Substitutions in a minibinder against an SDR family oxidoreductase

The binder covers a largely helical surface on its target, an SDR family oxidoreductase from the Bacteroidota/Chlorobiota group. Methionine, isoleucine, leucine and aromatic side chains form nonpolar patches there, interspersed with polar and charged residues.

Target sequence: MKVQKNLIVITGGAGGIGQACARAFKNQPIILTDYSQDKVDETVAKFSKEGFDVAGIACDITDKKGIDKLTKFVADNGSLKAFIHTAGVSGTVKDLKKVFNIDLVATDLLVDAFYELAEKDSVAILLSSMMAHTVPANKDYDEALINPQAQESFDIVSKFVNNDSDLMYNFAKRGVQLLTIKNANKWGEKGARIVSVSPGVIETPMALKAAEEHPERMEMIKQATPLKRNGQPKDVVDVIHFLASDAARFINSTDILIDGGVIHNIKKMG

Starting binder sequence: MNLFELALLRFSTSQAQLELNIIYHALDSPADAETRERIERALEALAGIREEVDEEKAEQEGGKAEDAVNFFFL

Folding the sequences together gives this model.
């Protein structure tokens, strides 16, 4: 018998933003996924002990067979209320192909797979980045960014990034924004929405740990920000929670920038 | 330069490289060959600046060069 739960599905669910998302949806059934089975099991156990209705499954989001297992698991557990995609890597991995494949190709694979589960009032919410807003529109690489699974697309985008994995990250995150536009008509035929959010500098546990070594840099970022602080996971998660609610029912095919105003100041400084 | 100023220089250098690449790939005629060569030299100079910035950031951060470019994702 099919479960009647209206599910919140979170990729990157063991991560800082992912766990914060799960907490915001405490009164709804949650499926957490992440790359590491051990981290998924640990996170699910922690949340279950705190009274959450939560299940988990490990998934390599670059592996289509793994994604098929994930969507089957979701379908066996209920209907789709929200697909919240927080998994990703930064340019610090120093590998252009890995950044492109994880942050953009995998996102496209997941959007394709979760479209099959989408129904009336479902929403996909994809994490982009404020850095996507630094990549200007250009028809040649934008075409590659909306077709990231195409054989030539990585090479086309690579021509513009000059072997800079941080710049590849910015391109991949622009691609995420463009995917919401590409897919909106198709999702809309099911009565479903697809949007992205673009966080700025967010003080996750990992970010705070890294910042302890260089607190002056963190302070100067805060001073460059109109709101005079970095973001907290709650600043992003409250927007995600709103986007998954009925109040956001006419917000579609767009990106919500959540950076305290910093990216426009940084662009003026450069 | 302090670490914030180095991060801004790193960002500005990458944006300049991106703009030059956009121009470079829009120039697809044999008549543009000399201009493309000038842009290639400019891209090489910007890469050199990027390397120098990354090295100086690593020295201020205690010799960990791979951490020098993570300005916006700490």
């Amino acid at each position: 018998m099919k479960v009647q739960k209206n599910l919140i599905v979170i990729t990157g669910g063991a991560g800082g933003i992912g766990q914060a998302c799960a907490r915001a949806f405490k009164n709804q059934p949650i499926i957490l996924t992440d790359y590491s089975q051990d981290k998924v099991d640990e996170t699910v156990a922690k949340f279950s002990k705190e009274g959450f209705d939560v299940a988990g499954i490990a998934c390599d989001i670059t592996d289509k067979k793994g994604i098929d297992k994930l969507t089957k698991f979701v379908a066996d557990n209920g209907s789709l209320k929200a697909f919240i995609h927080t998994a990703g890597v930064s340019g610090t991995v120093k590998d252009l192909k890995k950044v492109f494949n994880i942050d953009l190709v995998a996102t496209d694979l997941l959007v394709d797979a979760f479209y099959e589960l989408a129904e009336k009032d479902s929403v996909a919410i994809l994490l982009s980045s404020m850095m996507a807003h630094t990549v200007p529109a250009n028809k040649d690489y934008d075409e590659a960014l909306i077709n990231p699974q195409a054989q030539e697309s990585f090479d086309i985008v690579s021509k513009f990034v000059n072997n800079d994995s941080d710049l590849m990250y910015n391109f991949a995150k622009r691609g995420v924004q463009l995917l919401t536009i590409k897919n909106a008509n198709k999702w809309g035929e099911k009565g479903a929405r697809i949007v992205s959010v673009s966080p700025g500098v967010i003080e996750t546990p990992m970010a705070l740990k890294a910042a302890e070594e260089h607190p002056e840099r963190m302070e100067m970022i805060k001073q460059a920000t109109p709101l005079k602080r970095n973001g907290q996971p709650k600043d992003v998660v409250d927007v995600i929670h709103f986007l998954a609610s009925d109040a956001a029912r006419f917000i579609n095919s767009t990106d919500i920038l959540i950076d305290g105003g910093v990216i426009h100041n940084i662009k003026k400084m450069g | 330069m302090n670490l914030f100023e180095l991060a801004l220089l790193r960002f500005s250098t990458s944006q300049a490289q991106l703009e030059l690449n956009i121009i470079y790939h829009a120039l697809d005629s044999p008549a543009d060959a000399e201009t493309r060569e000038r842009i290639e030299r400019a891209l090489e100079a910007l890469a050199g600046i990027r390397e120098e910035v990354d090295e100086e950031k690593a020295e201020q951060e205690g010799g960990k060069a791979e951490d020098a470019v993570n300005f916006f994702f700490l």

The first helix of the 74-residue binder runs from target Arg217 and Met220, past Met131 and Leu167, to Phe160. The second helix reaches target Asp164 and Arg217, and the C-terminal loop lies against target Met131, Tyr169 and Ile221. All structures and binding effects described here are computed, and none is measured in a laboratory. Each variant is built on the running best, initially the starting design, and compared with it.

1. Upon substitution of Phe71 to Ile, the complex is predicted to form about as readily. In the binder's terminal loop, Phe71 rests against target Arg217 and Ile221, whereas Ile only grazes target Val201. The ring therefore seems dispensable. The starting design remains the running best.

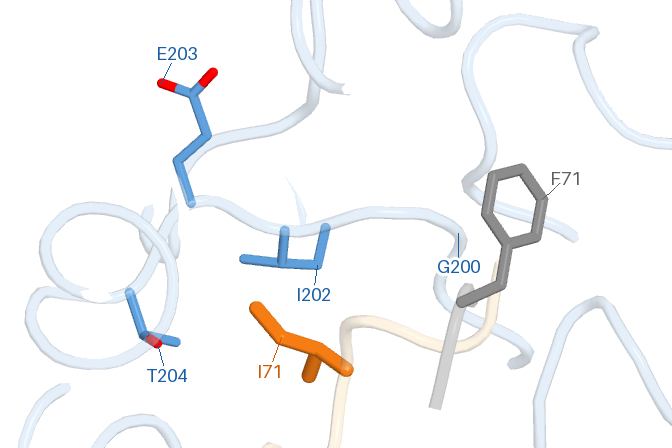
Phe71 (gray) to Ile (orange), with target Gly200, Ile202, Glu203 and Thr204 (blue) and the old binder overlaid on the new pose. Dashes in these pictures mark polar contacts in a single prediction; the description keeps to bonds found in a majority of the models.

2. His25 to Asp with Asn70 to Ile is evaluated for its effect on binding, and the computed call is neutral. On the first helix, Asp25 keeps contact with target Phe160 and trades a hydrogen bond to the backbone of target Lys159 for a salt bridge, but sits near the like charge of target Asp140. Loop residue 70 moves from target Thr92 to Val201, Ala207 and Met218. Gains and costs may cancel, and neither substitution is kept.

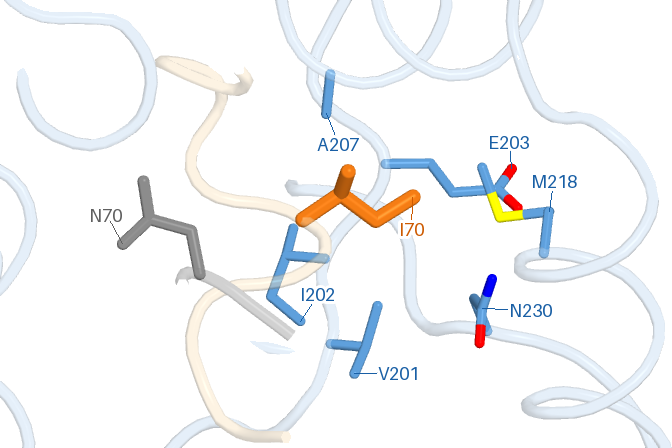
Asn70 to Ile, with target Val201, Ala207 and Met218 and the old binder overlaid on the new pose.

3. The combined change of Phe4 to Tyr and Leu74 to Glu is predicted to be neutral for binding. Early in the first helix, Tyr4 holds on to target Met220 and Ile221 and exchanges Met269 for Arg217. The terminal residue only brushes the target in either form, and binder Phe11 loses target Lys267. Retaining a ring at position 4 plausibly preserves the main packing. The running best stands.

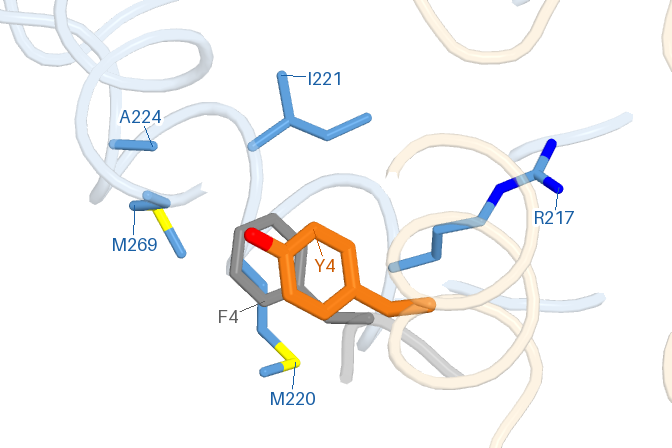
Phe4 to Tyr, with target Arg217, Met220, Ile221 and Met269.

4. The expected effect of Asn21 to Ser with Phe73 to Tyr is that binding gets stronger. First-helix residue 21 still lies against target Phe160, but its hydrogen bond moves from that residue's backbone to target Asn162, which also gains a backbone hydrogen bond with binder Gln17. In the loop, Tyr73 keeps target Tyr169 and exchanges Met131 for Asp166. Both hydroxyls may suit these polar surroundings, though their contributions cannot be separated. This variant becomes the running best.

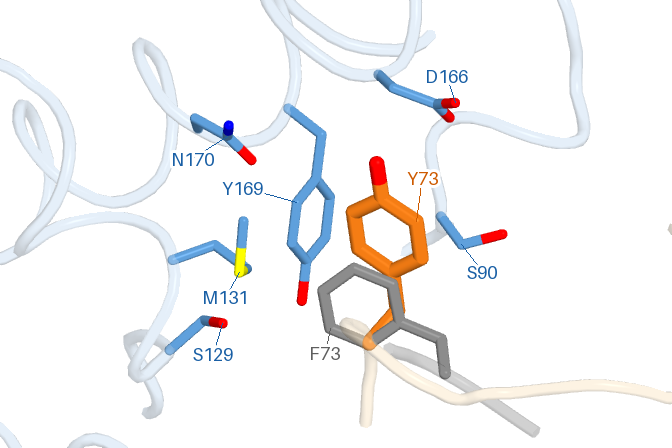
Phe73 to Tyr, with target Met131, Asp166, Tyr169 and Asn170.

5. If the binder undergoes Ser21 to Gln and Phe71 to Ala, its complex is predicted to form less readily. Gln21 stays against target Phe160, but the hydrogen bonds from binder residues 17 and 21 to target Asn162 disappear. Phe71, here against target Ile221 and Ile266, gives way to a methyl group touching Ala207. Either the polar loss or the reduced nonpolar bulk could be responsible. Both substitutions are dropped.

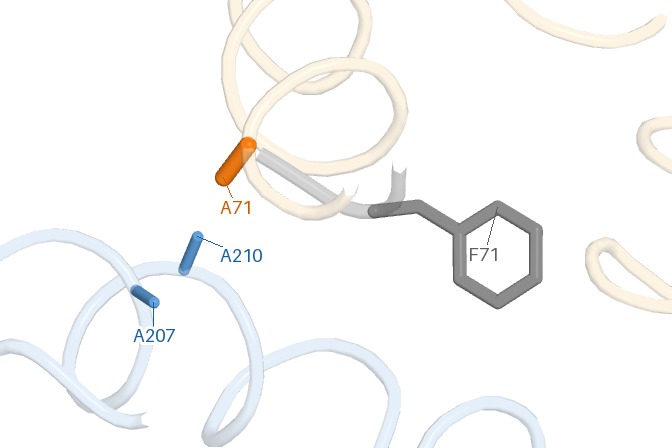
Phe71 to Ala, with target Ala207 and Ala210 and the old binder overlaid on the new pose.

6. Upon substitution of Ile22 to Trp, the complex is predicted to form far less readily. Ile22, on the first helix, fits against target Tyr141 and Phe160, while the variant cannot be placed reliably. The indole is probably too bulky for the space beside these rings. Ile22 stays.

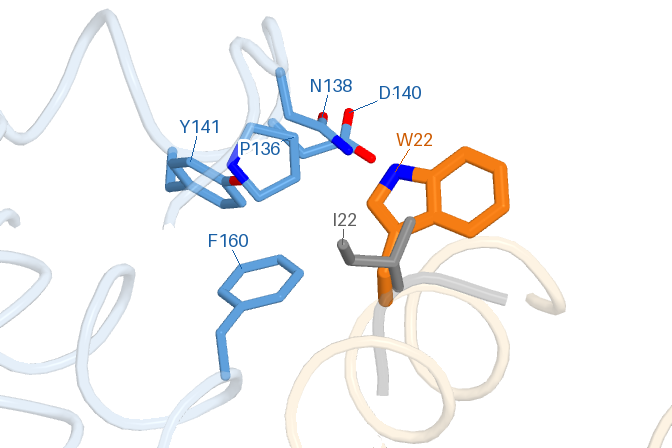
Ile22 to Trp, with target Pro136, Tyr141 and Phe160.

7. Leu3 to Asn is evaluated for its effect on binding, and the computed call is neutral. At the start of the first helix, Asn keeps the contacts with target His214 and Arg217 and adds a hydrogen bond to the arginine. Binder Phe4 also gains that arginine, while binder Asn2 loses target Met220. This site appears to accept a polar side chain without benefiting from it. The running best keeps Leu3.

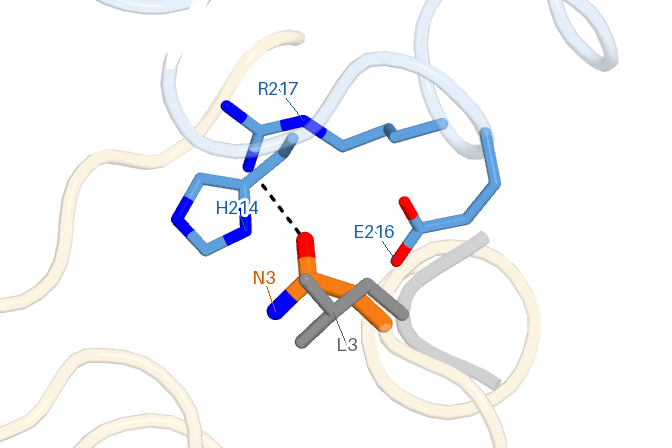
Leu3 to Asn, with target His214, Glu216 and Arg217.

8. The combined change of Leu3 to Val and Phe4 to Met is predicted to hurt binding. Val3 keeps target Arg217 and exchanges His214 for Glu216. Met4 retains target Met220 but loses Ile221 and Met269, and binder Asn2 loses target Met220. A flexible chain may cover this nonpolar patch less well than a ring, although a cost from valine is not excluded. Neither is carried forward.

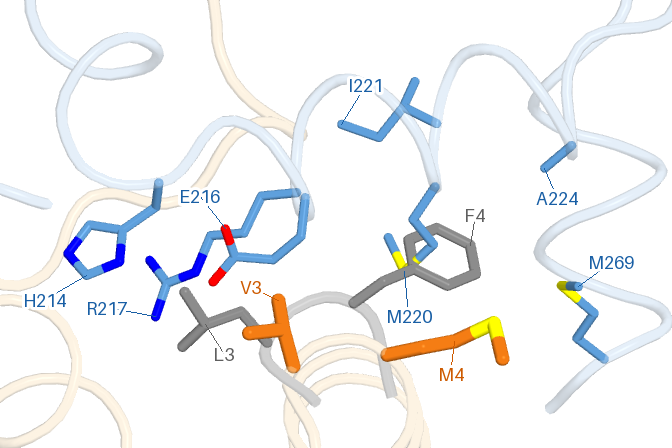
Leu3 to Val and Phe4 to Met, with target His214, Arg217, Met220, Ile221 and Met269.

9. The expected effect of Phe11 to Leu with Gln15 to Ile is that binding gets much weaker. In the middle of the first helix, Phe11 sits among target Met131, Thr134, Ile266 and Lys267, and Gln15 hydrogen-bonds to the backbone of target Thr134. The variant has no dependable bound arrangement. Leu may underfill the site and the Ile side chain cannot make that bond, so either could contribute. The running best is unchanged.

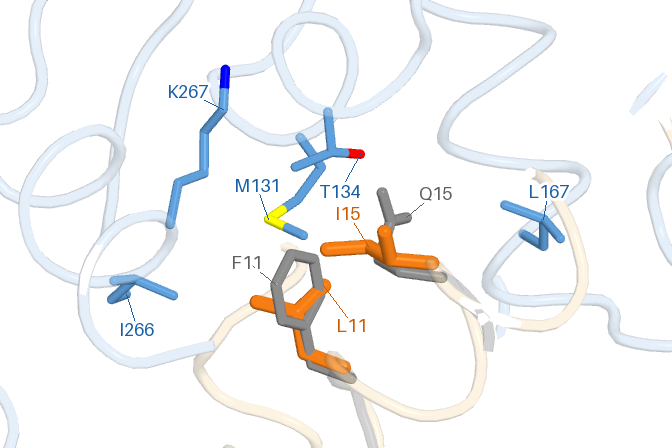
Phe11 to Leu and Gln15 to Ile, with target Met131, Thr134, Ile266 and Lys267.

10. If the binder undergoes Gln60 to Ile, its complex is predicted to form about as readily. This second-helix position only skims target His214 with either side chain, which probably leaves its chemistry little influence. Gln60 is retained.

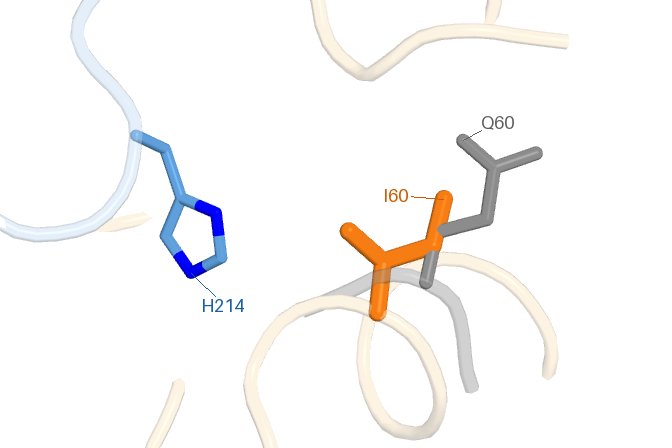
Gln60 to Ile, with target His214.

11. Upon substitution of Leu18 to Phe, the complex is predicted to form far less readily. Leu18 seats the first helix against target Leu167 and Phe171, and with Phe the binder's placement becomes uncertain. Both side chains are nonpolar, so size and shape are the likely problem. Leu18 stays.

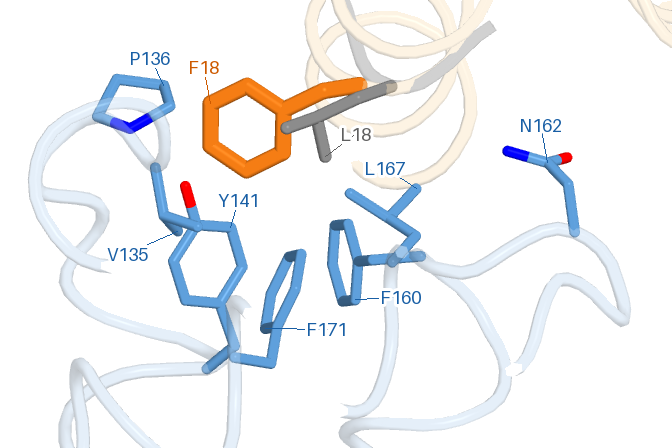
Leu18 to Phe, with target Phe160, Leu167 and Phe171 and the variant overlaid on the earlier design's pose.

12. Ser14 to Phe with Lys64 to Arg is evaluated for its effect on binding, and the computed call is strongly unfavorable. First-helix Ser14 hydrogen-bonds to target Asp164, and the binder's loop residue Lys64 forms a salt bridge with target Glu213. No trustworthy complex emerges for the variant. Arg preserves the charge, so a large ring replacing a small hydroxyl is the likelier cause, though it is not tested alone. Both are discarded.

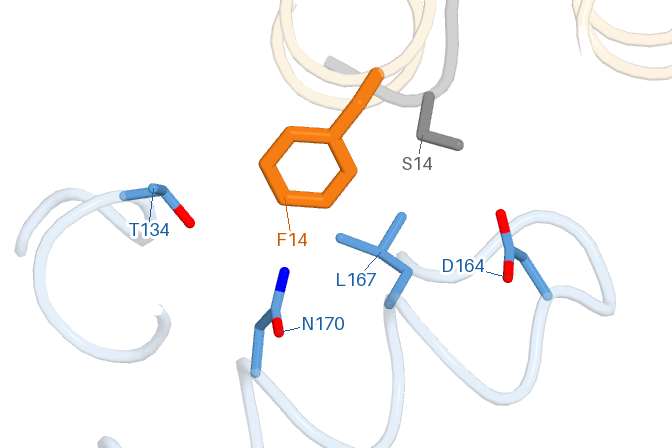
Ser14 to Phe, with target Thr134, Asp164, Leu167 and Asn170.

13. The combined change of Gln17 to Leu and Tyr73 to His is predicted to be neutral for binding. First-helix residue 17 still touches target Asn162 but loses its backbone hydrogen bond. His73 keeps target Asp166 and Tyr169, adds Met131, and hydrogen-bonds to Asn170 and the Gly91 backbone. Binder Phe71 also gains target Ala210 and Ala211. The added contacts may merely offset the loss, and the running best stands.

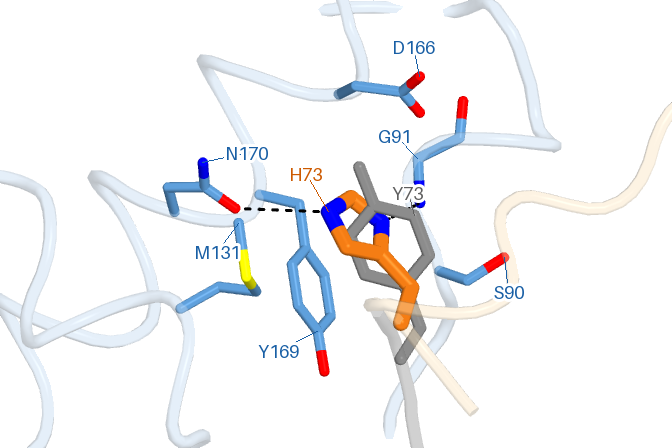
Tyr73 to His, with target Gly91, Met131, Asp166, Tyr169 and Asn170.

14. The expected effect of Thr13 to Val with Phe71 to Ile is that binding gets stronger. First-helix residue 13 has no consistent target contact in either form. Residue 71 gives up target Ile221 and Ile266 for a glancing touch on Val201, and binder Asn2 loses target Met220. These contacts do not explain the gain. The neutral result for Ile71 in variant 1 hints at a role for Val13, but the background differs. Both enter the running best.

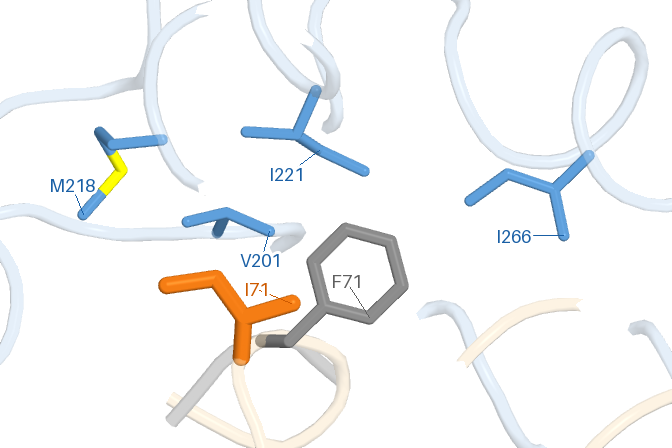
Phe71 to Ile, with target Val201, Met218, Ile221 and Ile266.

15. If the binder undergoes Ala7 to Asp, its complex is predicted to form more readily. Ala7, on the first helix, makes no lasting contact, whereas Asp forms a salt bridge with target Arg217. Elsewhere, binder Lys57 approaches that arginine's like charge. Binder Arg50 loses its salt bridge to target Asp164, binder Glu61 its packing against target His214, and binder Asn70 its hydrogen bond to target Asp166. The new charge pair apparently outweighs these costs, and Asp7 joins the running best.

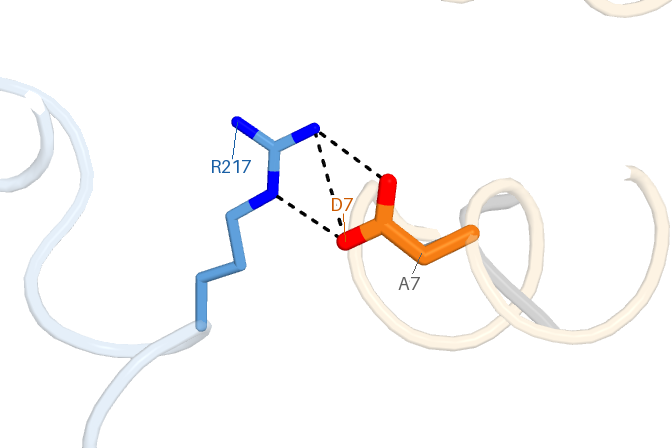
Ala7 to Asp, with target Arg217.

16. Upon substitution of Leu3 to Ala, the complex is predicted to form about as readily. Ala still meets target His214 and Arg217 and adds a backbone hydrogen bond with target Glu216, which binder Asn2 now touches too. As in variant 7, the bulk of leucine seems unnecessary. The substitution is not kept.

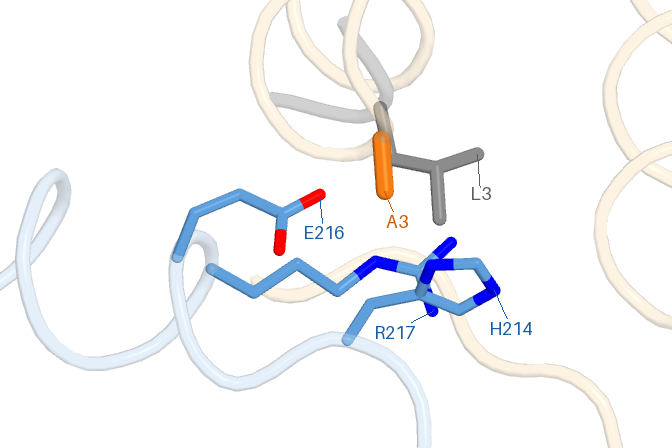
Leu3 to Ala, with target His214, Glu216 and Arg217.

17. Asn2 to Asp with Arg50 to Gln is evaluated for its effect on binding, and the computed call is unfavorable. Near the N terminus, residue 2 loses a faint contact with target Met220. On the second helix, Arg50 lies against target Asp164 and hydrogen-bonds to the backbone of target Asn162, while Gln offers only a hydrogen bond to the aspartate. Removing a long, positive side chain beside this acidic loop may be the cost, though Asp2 could contribute. Neither is adopted.

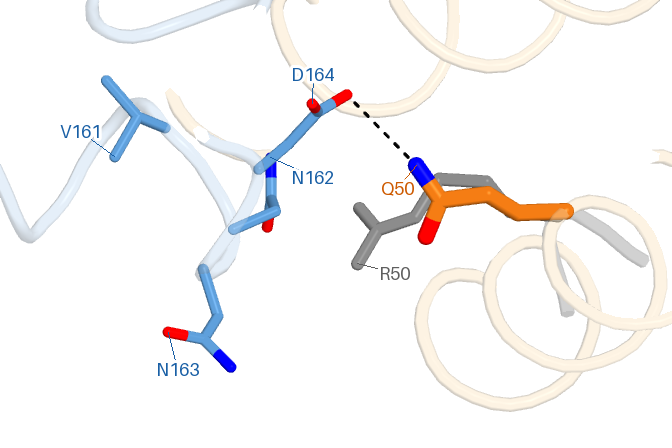
Arg50 to Gln, with target Asn162, Asn163 and Asp164.

The overall best is variant 15, which is predicted to bind far better than the start. It carries Ala7 to Asp, Thr13 to Val, Asn21 to Ser, Phe71 to Ile and Phe73 to Tyr.

Final binder sequence: MNLFELDLLRFSVSQAQLELSIIYHALDSPADAETRERIERALEALAGIREEVDEEKAEQEGGKAEDAVNIFYL

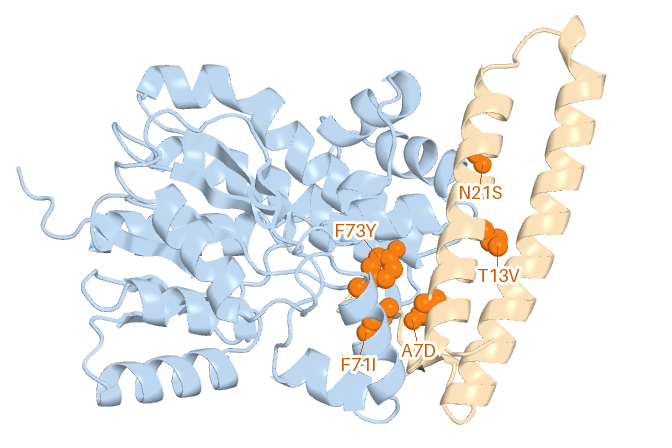
The whole final complex, with the target pale blue, the binder pale orange and the side chains that differ from the start as orange spheres.

The predictions favor a first helix with closely fitted nonpolar side chains. These are an aromatic ring at position 4 against target Met220 and Ile221, Phe11 against target Met131 and Ile266, Leu18 against target Leu167 and Phe171, and Ile22 against target Tyr141 and Phe160.

Around that core they favor matched polar partners, most clearly Asp7 opposite target Arg217. With support only from paired substitutions, they also favor Ser14 and Arg50 at target Asp164, Gln15 at the backbone of target Thr134, and Ser21 at target Asn162.

The terminal loop is more permissive. Position 73 takes a ring beside target Tyr169, and position 71 takes Phe or Ile. Ile71 rests on target Arg217, Met218 and Ile221 in the final model, although its placement varies between models. Positions 3 and 60 tolerate the single substitutions tried.

Above all, the predictions argue against bulky aromatics at positions 18 and 22, and against the pairs that put Phe at 14 or replace Phe11 and Gln15 together. Against this target, they favor side chains that match the available space and local charge over ones that simply add bulk or contacts.